# Reading an antibody interface on a bacterial DUF488 protein

The surface covered by this antibody Fv ran from a charged loop, across a short helical stretch, to a longer helix and the strands beside it. It belonged to a bacterial DUF488 domain-containing protein. All structures and effects on binding described here were a model's predictions, plausible but never measured.

Target sequence: MSREARIRVARIYDDVEPDDGQRVLVDRIWPRGIRKDDPRVGIWCKGVAPSTELRQWYHHQPERFDEFAARYEAELSGSAALAELHTLAQGGVVTLVTATREVAGSHVAVLANLLKAR

Starting design: VH: QVQLVQSGAEVKKPGASVKVSCKAFGYTFTVYDLHWVRQAPGQGLEWVGWINPDDGDTNYAQKFQGRVTMTRDTSISTAYMELSRLRSDDTAVYYCARLIGVSANPNNPPYWGQGTMVTVSS VL: DIQMTQSPSSVSASVGDRVTIACRASQSVKGALNWYQQRPGKAPQLLIYAASKLESGVPSRFSGSGSGTDFTLTINSLQPEDFATYYCQQSLRRNLTFGGGTKLEIK

The predicted pose of the binder on its target:
């Protein structure tokens, strides 16, 4: 029996859900107020986070999101860290975790689409 | 195929230090914490600490604070555990392991190295 | 750190017996409790994760139950290959901790 991988998204500050599967923190910078051993983190895969330059250029300006997504996908080309996330997602549910307040307009939305597209 | 391959057995005198290596194969070394766990002859498993190979951050069990140092070299996918001021009760098999965290995920099972016997005797 | 206490430390039993091993955490670990089997000279092998889920390839005679602080591993109808040492391990925190182990010996 095969099951299609399911990609979920959550904020680090929200409660862990029973069906989250493997949680993966995908921010470059460790979230404020989160202890080293906080169970909400799961795996910290900062290697898939956008470059500081790209994040600063985007500055959460919604009109730039399409260009942000294209540039971020280019940064991820050939990424070993992204390949590892694909491997995890093939075997079960993966929840991408971020400290970002506006999830829909963030790098996590781009990552989620990439992992779903296969 | 994930594999963790450790350095060979060591014999040390009390007061010395030992450094055990653990080379990772078959996965992206920087994505997962690596844990060190030891086991004295005839005794149970004792967690020593973890290292995040990406940034080198560590956390150690209280018992080992001040005597253990965990490091890594990402260019060769290798983690290290150094234990100083050895005593006879540090005699144990030392394992590196990629262990299961809080999330239940069948595609992220644990992987253990083969173990490194460290013998401390006068 | 979360302290894990196993009991008993050893059990003598015969092939075909039912054995129950207990594990208690010093504070709630919710469902984040794993069970390992270790044969002499080998690294530990995962049996059960998330308190009650069997790892791939583990026989159905193994079962786990519990949540919070009190957990149980049960082996129904012991087989010769089941004589080993069993460890519980909490994984709620990244600072993992193990129980003291339970050695299961042939009577």

Binder residues carry H: for the heavy chain or L: for the light chain, and target residues have no prefix. Numbering is sequential along each chain. Each design was made from the best one so far, called the reference, and compared with it.

## The loop from Lys36 to Pro39

For the L:Arg94 to Leu variant in CDR-L3, predicted affinity declined steeply. The arginine had hydrogen-bonded to the backbone of Lys36 and rested against Asp37. With leucine, the binder could not be placed reliably, perhaps because a hydrocarbon side chain cannot supply that bond.

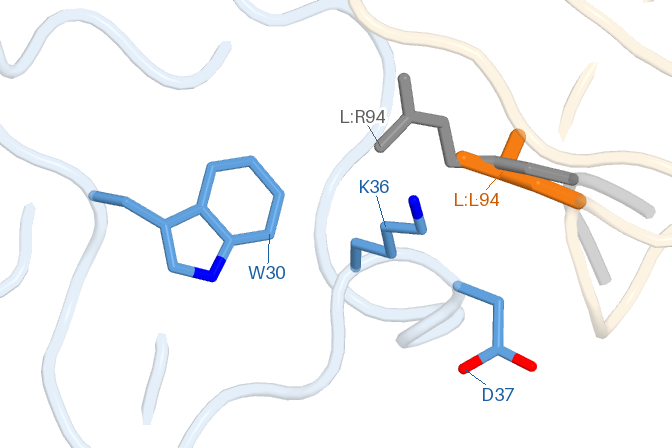
L:Arg94 to Leu, with the old side chain gray, the new one orange, and target residues Trp30, Lys36 and Asp37 blue. Here and below, any dashes link polar atoms that lie close in one sampled model; the text counts only contacts that most of the models share.

After H:Val102 to Asn in CDR-H3, the modelled interface was plausibly more stable. Valine had simply leaned on Pro39, whereas asparagine hydrogen-bonded to its backbone, suggesting that an amide made better use of this loop. Nearby, L:Arg93 traded its salt bridge with Asp37 for contact with Pro39, and L:Asn95 met Asp37. This design became the reference.

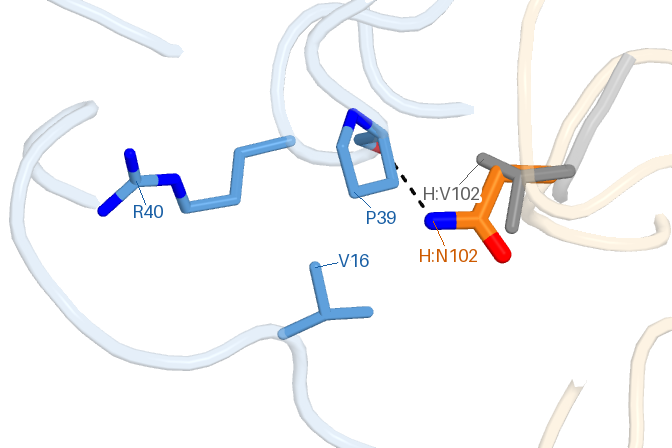
H:Val102 to Asn beside Val16, Pro39 and Arg40.

## The long helix and its neighbours

Against the reference, H:Ser103 to Arg with H:Asn108 to Trp, both in CDR-H3, was predicted to make a poorer binder. The serine's hydrogen bond to the Gly21 backbone disappeared, and arginine only grazed Val16 and Pro18. Tryptophan reached Gly91 and Gly92 and bonded to the Leu88 backbone, but gave up asparagine's hydrogen bond to Gln22. Extra bulk apparently did not repay the lost polar contacts, though either substitution could have been responsible.

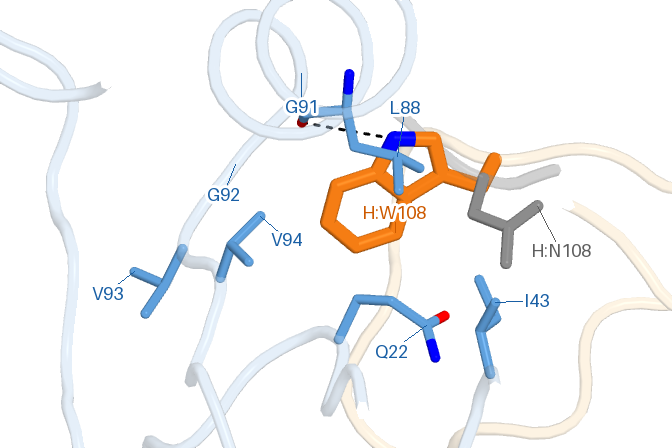
H:Asn108 to Trp among Gln22, Leu88, Gly91 and Gly92.

As a result of H:Val31 to Trp, H:Asp55 to Leu and L:Arg93 to Lys, much of the computed affinity was lost. The CDR-H1 valine had fitted against Cys45, Ala81 and Glu84, the CDR-H2 aspartate had formed a salt bridge with Lys46, and the arginine had touched Pro39. No trustworthy complex emerged. Crowding by tryptophan and loss of the charge pair were both reasonable suspects, but neither was tested alone.

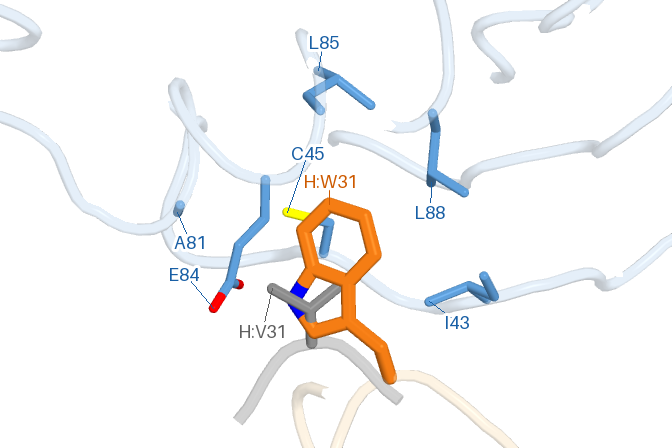
H:Val31 to Trp near Cys45, Ala81 and Glu84.

For H:Arg98 to Tyr with H:Asn108 to Gln in CDR-H3, predicted binding was far lower. The arginine had only brushed Glu84, while the asparagine had bonded to Gln22 and lain against Leu88. The new arrangement was too uncertain to read. A longer amide might have fitted poorly, or the arginine might have supported the loop's shape.

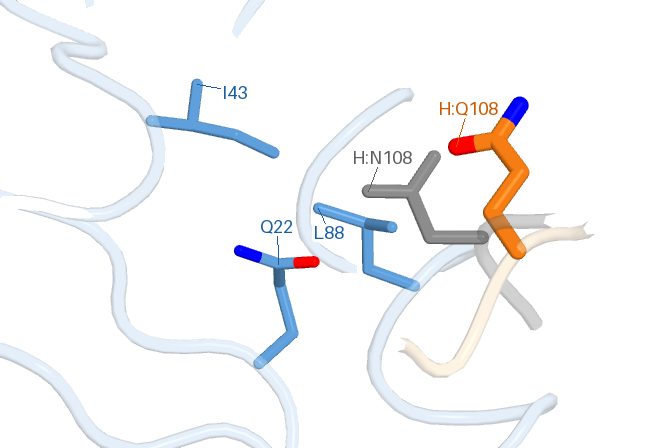
H:Asn108 to Gln with Gln22, Ile43 and Leu88.

## Around Pro39 and Lys46

With L:Arg93 to Gly in CDR-L3, expected affinity declined. Arginine had packed against Pro39, but glycine made only faint contact from Asp37 to Pro39, and H:Ser103 also lost its hold on Gly21. Removing the side chain probably cost packing and loosened the loop.

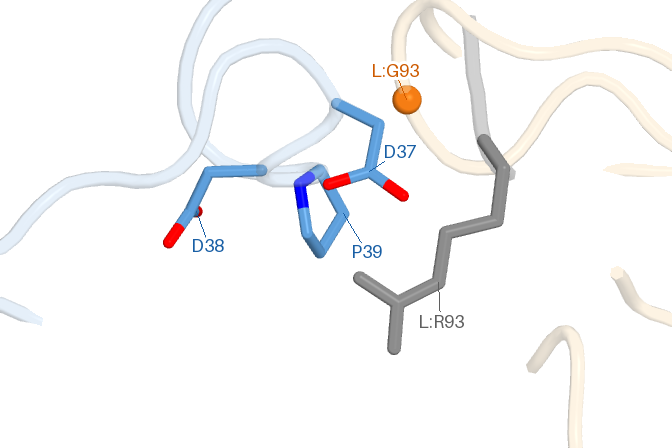
L:Arg93 to Gly opposite Asp37, Asp38 and Pro39.

After H:Asp54 to Phe, L:Val29 to Leu and L:Leu92 to Tyr, the predicted interface was plausibly more stable. In CDR-H2, phenylalanine kept the contact with Lys46 and added Gly47. In CDR-L3, tyrosine sat on Pro39 as leucine had, and aromatic rings often pair well with proline. Neither residue at L:29, in CDR-L1, made lasting contact with the target. Elsewhere, H:Ser103 gained hydrogen bonds to Gln22 and the Arg23 backbone. The credit could not be divided, and all three substitutions entered the reference.

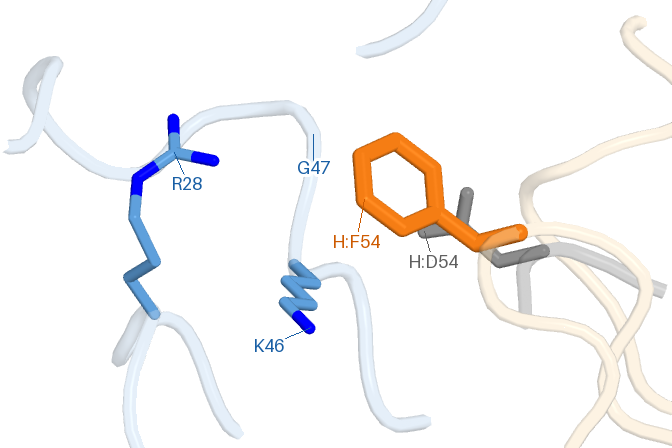
H:Asp54 to Phe beside Arg28, Lys46 and Gly47.

Against this reference, H:Phe54 to Ile was predicted to leave binding about unchanged. Isoleucine touched Lys46 but no longer Gly47, suggesting that the aromatic ring was dispensable. The reference kept phenylalanine.

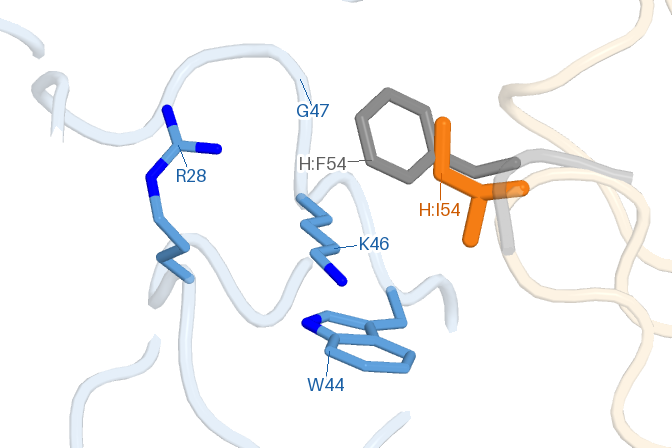
H:Phe54 to Ile near Trp44, Lys46 and Gly47.

## Across the heavy-chain footprint

With H:Asn52 to Val, H:Asn102 to Met and H:Asn108 to Thr, modelled affinity was lost relative to the reference. In CDR-H2, valine gave up a glancing contact with Trp44. Methionine lay against Val16 and Pro39 without asparagine's hydrogen bond to the Pro39 backbone, while threonine preserved the contacts with Gln22 and Leu88. The result fitted the earlier preference for an amide at H:102, although other contacts also shifted and no cause was isolated.

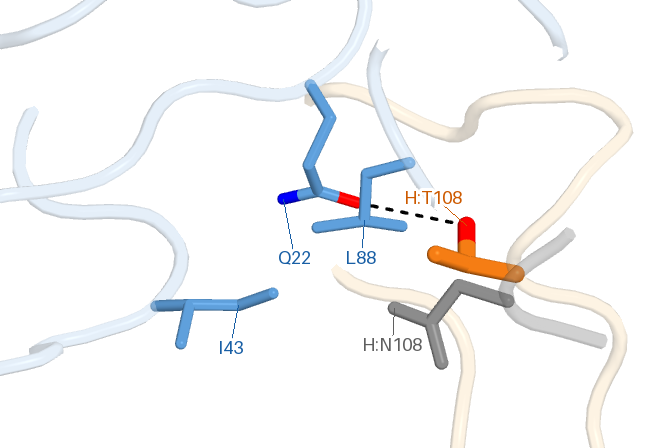
H:Asn108 to Thr with Gln22, Ile43 and Leu88.

For H:Tyr32 to Asn in CDR-H1, computed binding was much lower. Tyrosine had packed against Ile43 and Glu84 while hydrogen-bonding to the glutamate. Without it, no convincing bound position was found. Asparagine is also polar, but it probably lacked the reach and flat surface to do both jobs.

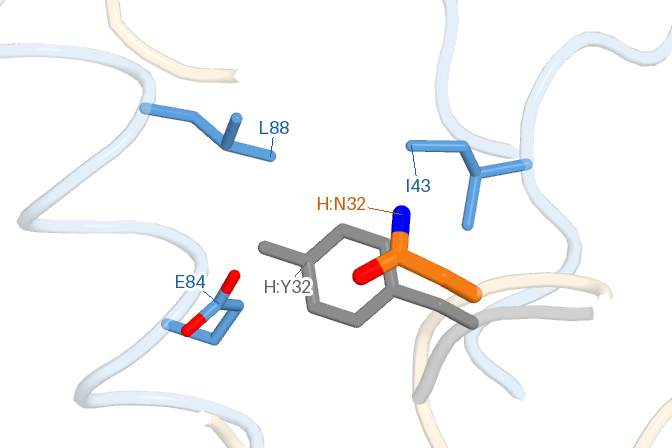
H:Tyr32 to Asn facing Ile43, Glu84 and Leu88.

For the variant combining H:Thr28 to Asn and H:Asn59 to Lys, predicted affinity fell sharply. In CDR-H1, asparagine kept most of threonine's contacts with Ala80 and Glu84, but lost the side-chain hydrogen bond to Glu84. In CDR-H2, a light touch on Lys36 vanished, as did the bond from the H:Thr58 backbone to that residue. Repulsion between the lysines may have contributed, but these modest contact changes did not fully explain so large a drop.

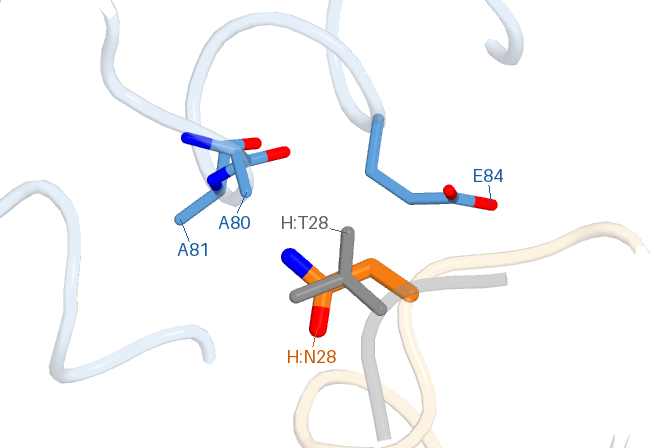
H:Thr28 to Asn beside Ala80, Ala81 and Glu84.

After H:Phe54 to Asp and H:Asp57 to Met in CDR-H2, the modelled interface was plausibly more stable. The restored aspartate touched Lys46 and hydrogen-bonded to the Gly47 backbone. Methionine replaced a salt bridge to Lys36 with packing against Trp30, Lys36 and Trp44, while H:Asn52 and H:Asp55 also settled against Trp44. A flexible nonpolar side chain likely suited the tryptophan rings and the lysine's hydrocarbon stem, though it was not tested alone. Both substitutions were carried into the reference.

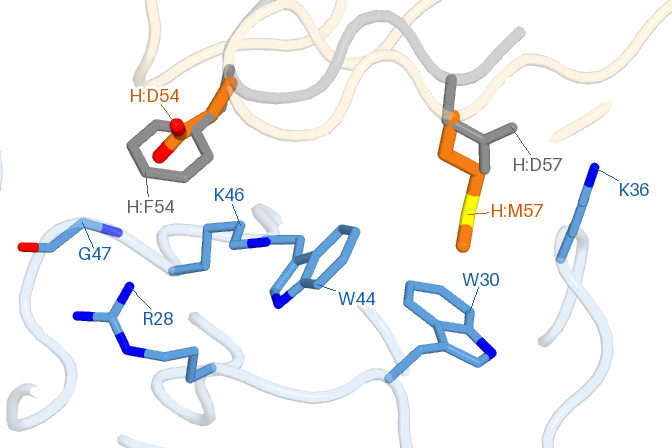
H:Asp57 to Met and H:Phe54 to Asp among Trp30, Lys36, Trp44, Lys46 and Gly47.

## Beside Asp37 and Glu84

L:Asn95 to Lys in CDR-L3 was predicted to leave the binder about as good as the reference. Lysine rested on Asp37 just as asparagine had, forming no salt bridge despite the opposite charges. The substitution was not kept.

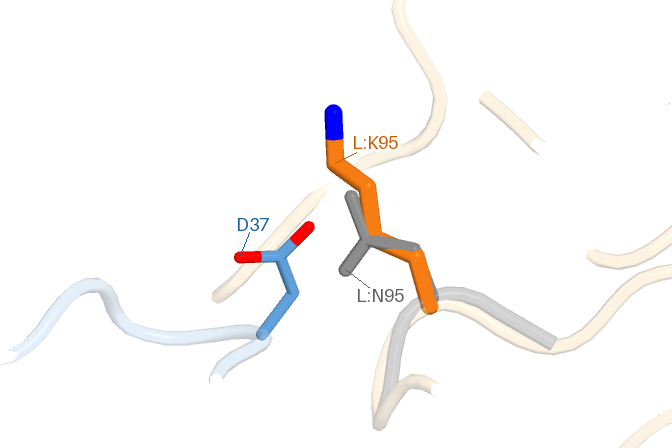
L:Asn95 to Lys next to Asp37.

As a result of H:Tyr27 to Phe in CDR-H1, little expected affinity was either gained or lost. Both rings only skimmed Glu84, so the hydroxyl seemed to matter little. The reference retained tyrosine.

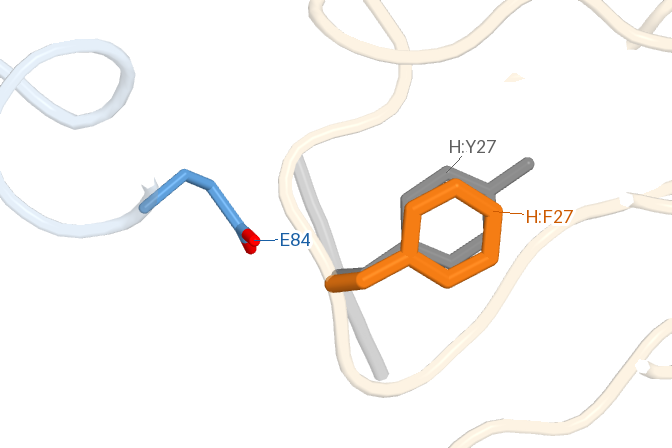
H:Tyr27 to Phe next to Glu84.

## The whole interface

The best design overall was the one that introduced H:Met57. It differed from the start by H:Asp57 to Met, H:Val102 to Asn, L:Val29 to Leu and L:Leu92 to Tyr, with H:54 back at aspartate. It was predicted to bind far better than the start, and its interface was modelled with confidence.

Final design: VH: QVQLVQSGAEVKKPGASVKVSCKAFGYTFTVYDLHWVRQAPGQGLEWVGWINPDDGMTNYAQKFQGRVTMTRDTSISTAYMELSRLRSDDTAVYYCARLIGNSANPNNPPYWGQGTMVTVSS VL: DIQMTQSPSSVSASVGDRVTIACRASQSLKGALNWYQQRPGKAPQLLIYAASKLESGVPSRFSGSGSGTDFTLTINSLQPEDFATYYCQQSYRRNLTFGGGTKLEIK

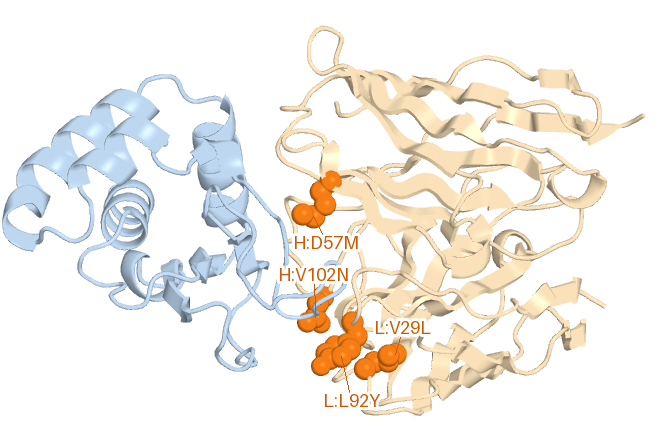
The final complex, with the target pale blue, the binder pale orange, and side chains that differ from the start as orange spheres.

The predictions favored a long hydrogen-bond donor at L:94 for the Lys36 backbone and a tyrosine at H:32 spanning Ile43 and Glu84, since the single replacements tried there were very costly. They also preferred asparagine to valine at H:102, and arginine to glycine at L:93, both beside Pro39.

Less directly, the combined substitutions pointed to a flexible nonpolar residue at H:57 against Trp30 and Trp44, an aromatic at L:92, and an acid at H:55 for Lys46. They likewise supported keeping threonine at H:28, a compact residue at H:31, and small polar side chains at H:103 and H:108. Positions H:27, H:54 and L:95 tolerated the alternatives tried. On this target, the predictions favored avoiding extra bulk at H:31 and H:108, and above all preserving the side chains that hydrogen-bonded to Glu84 and to the backbone of the loop from Lys36 to Pro39.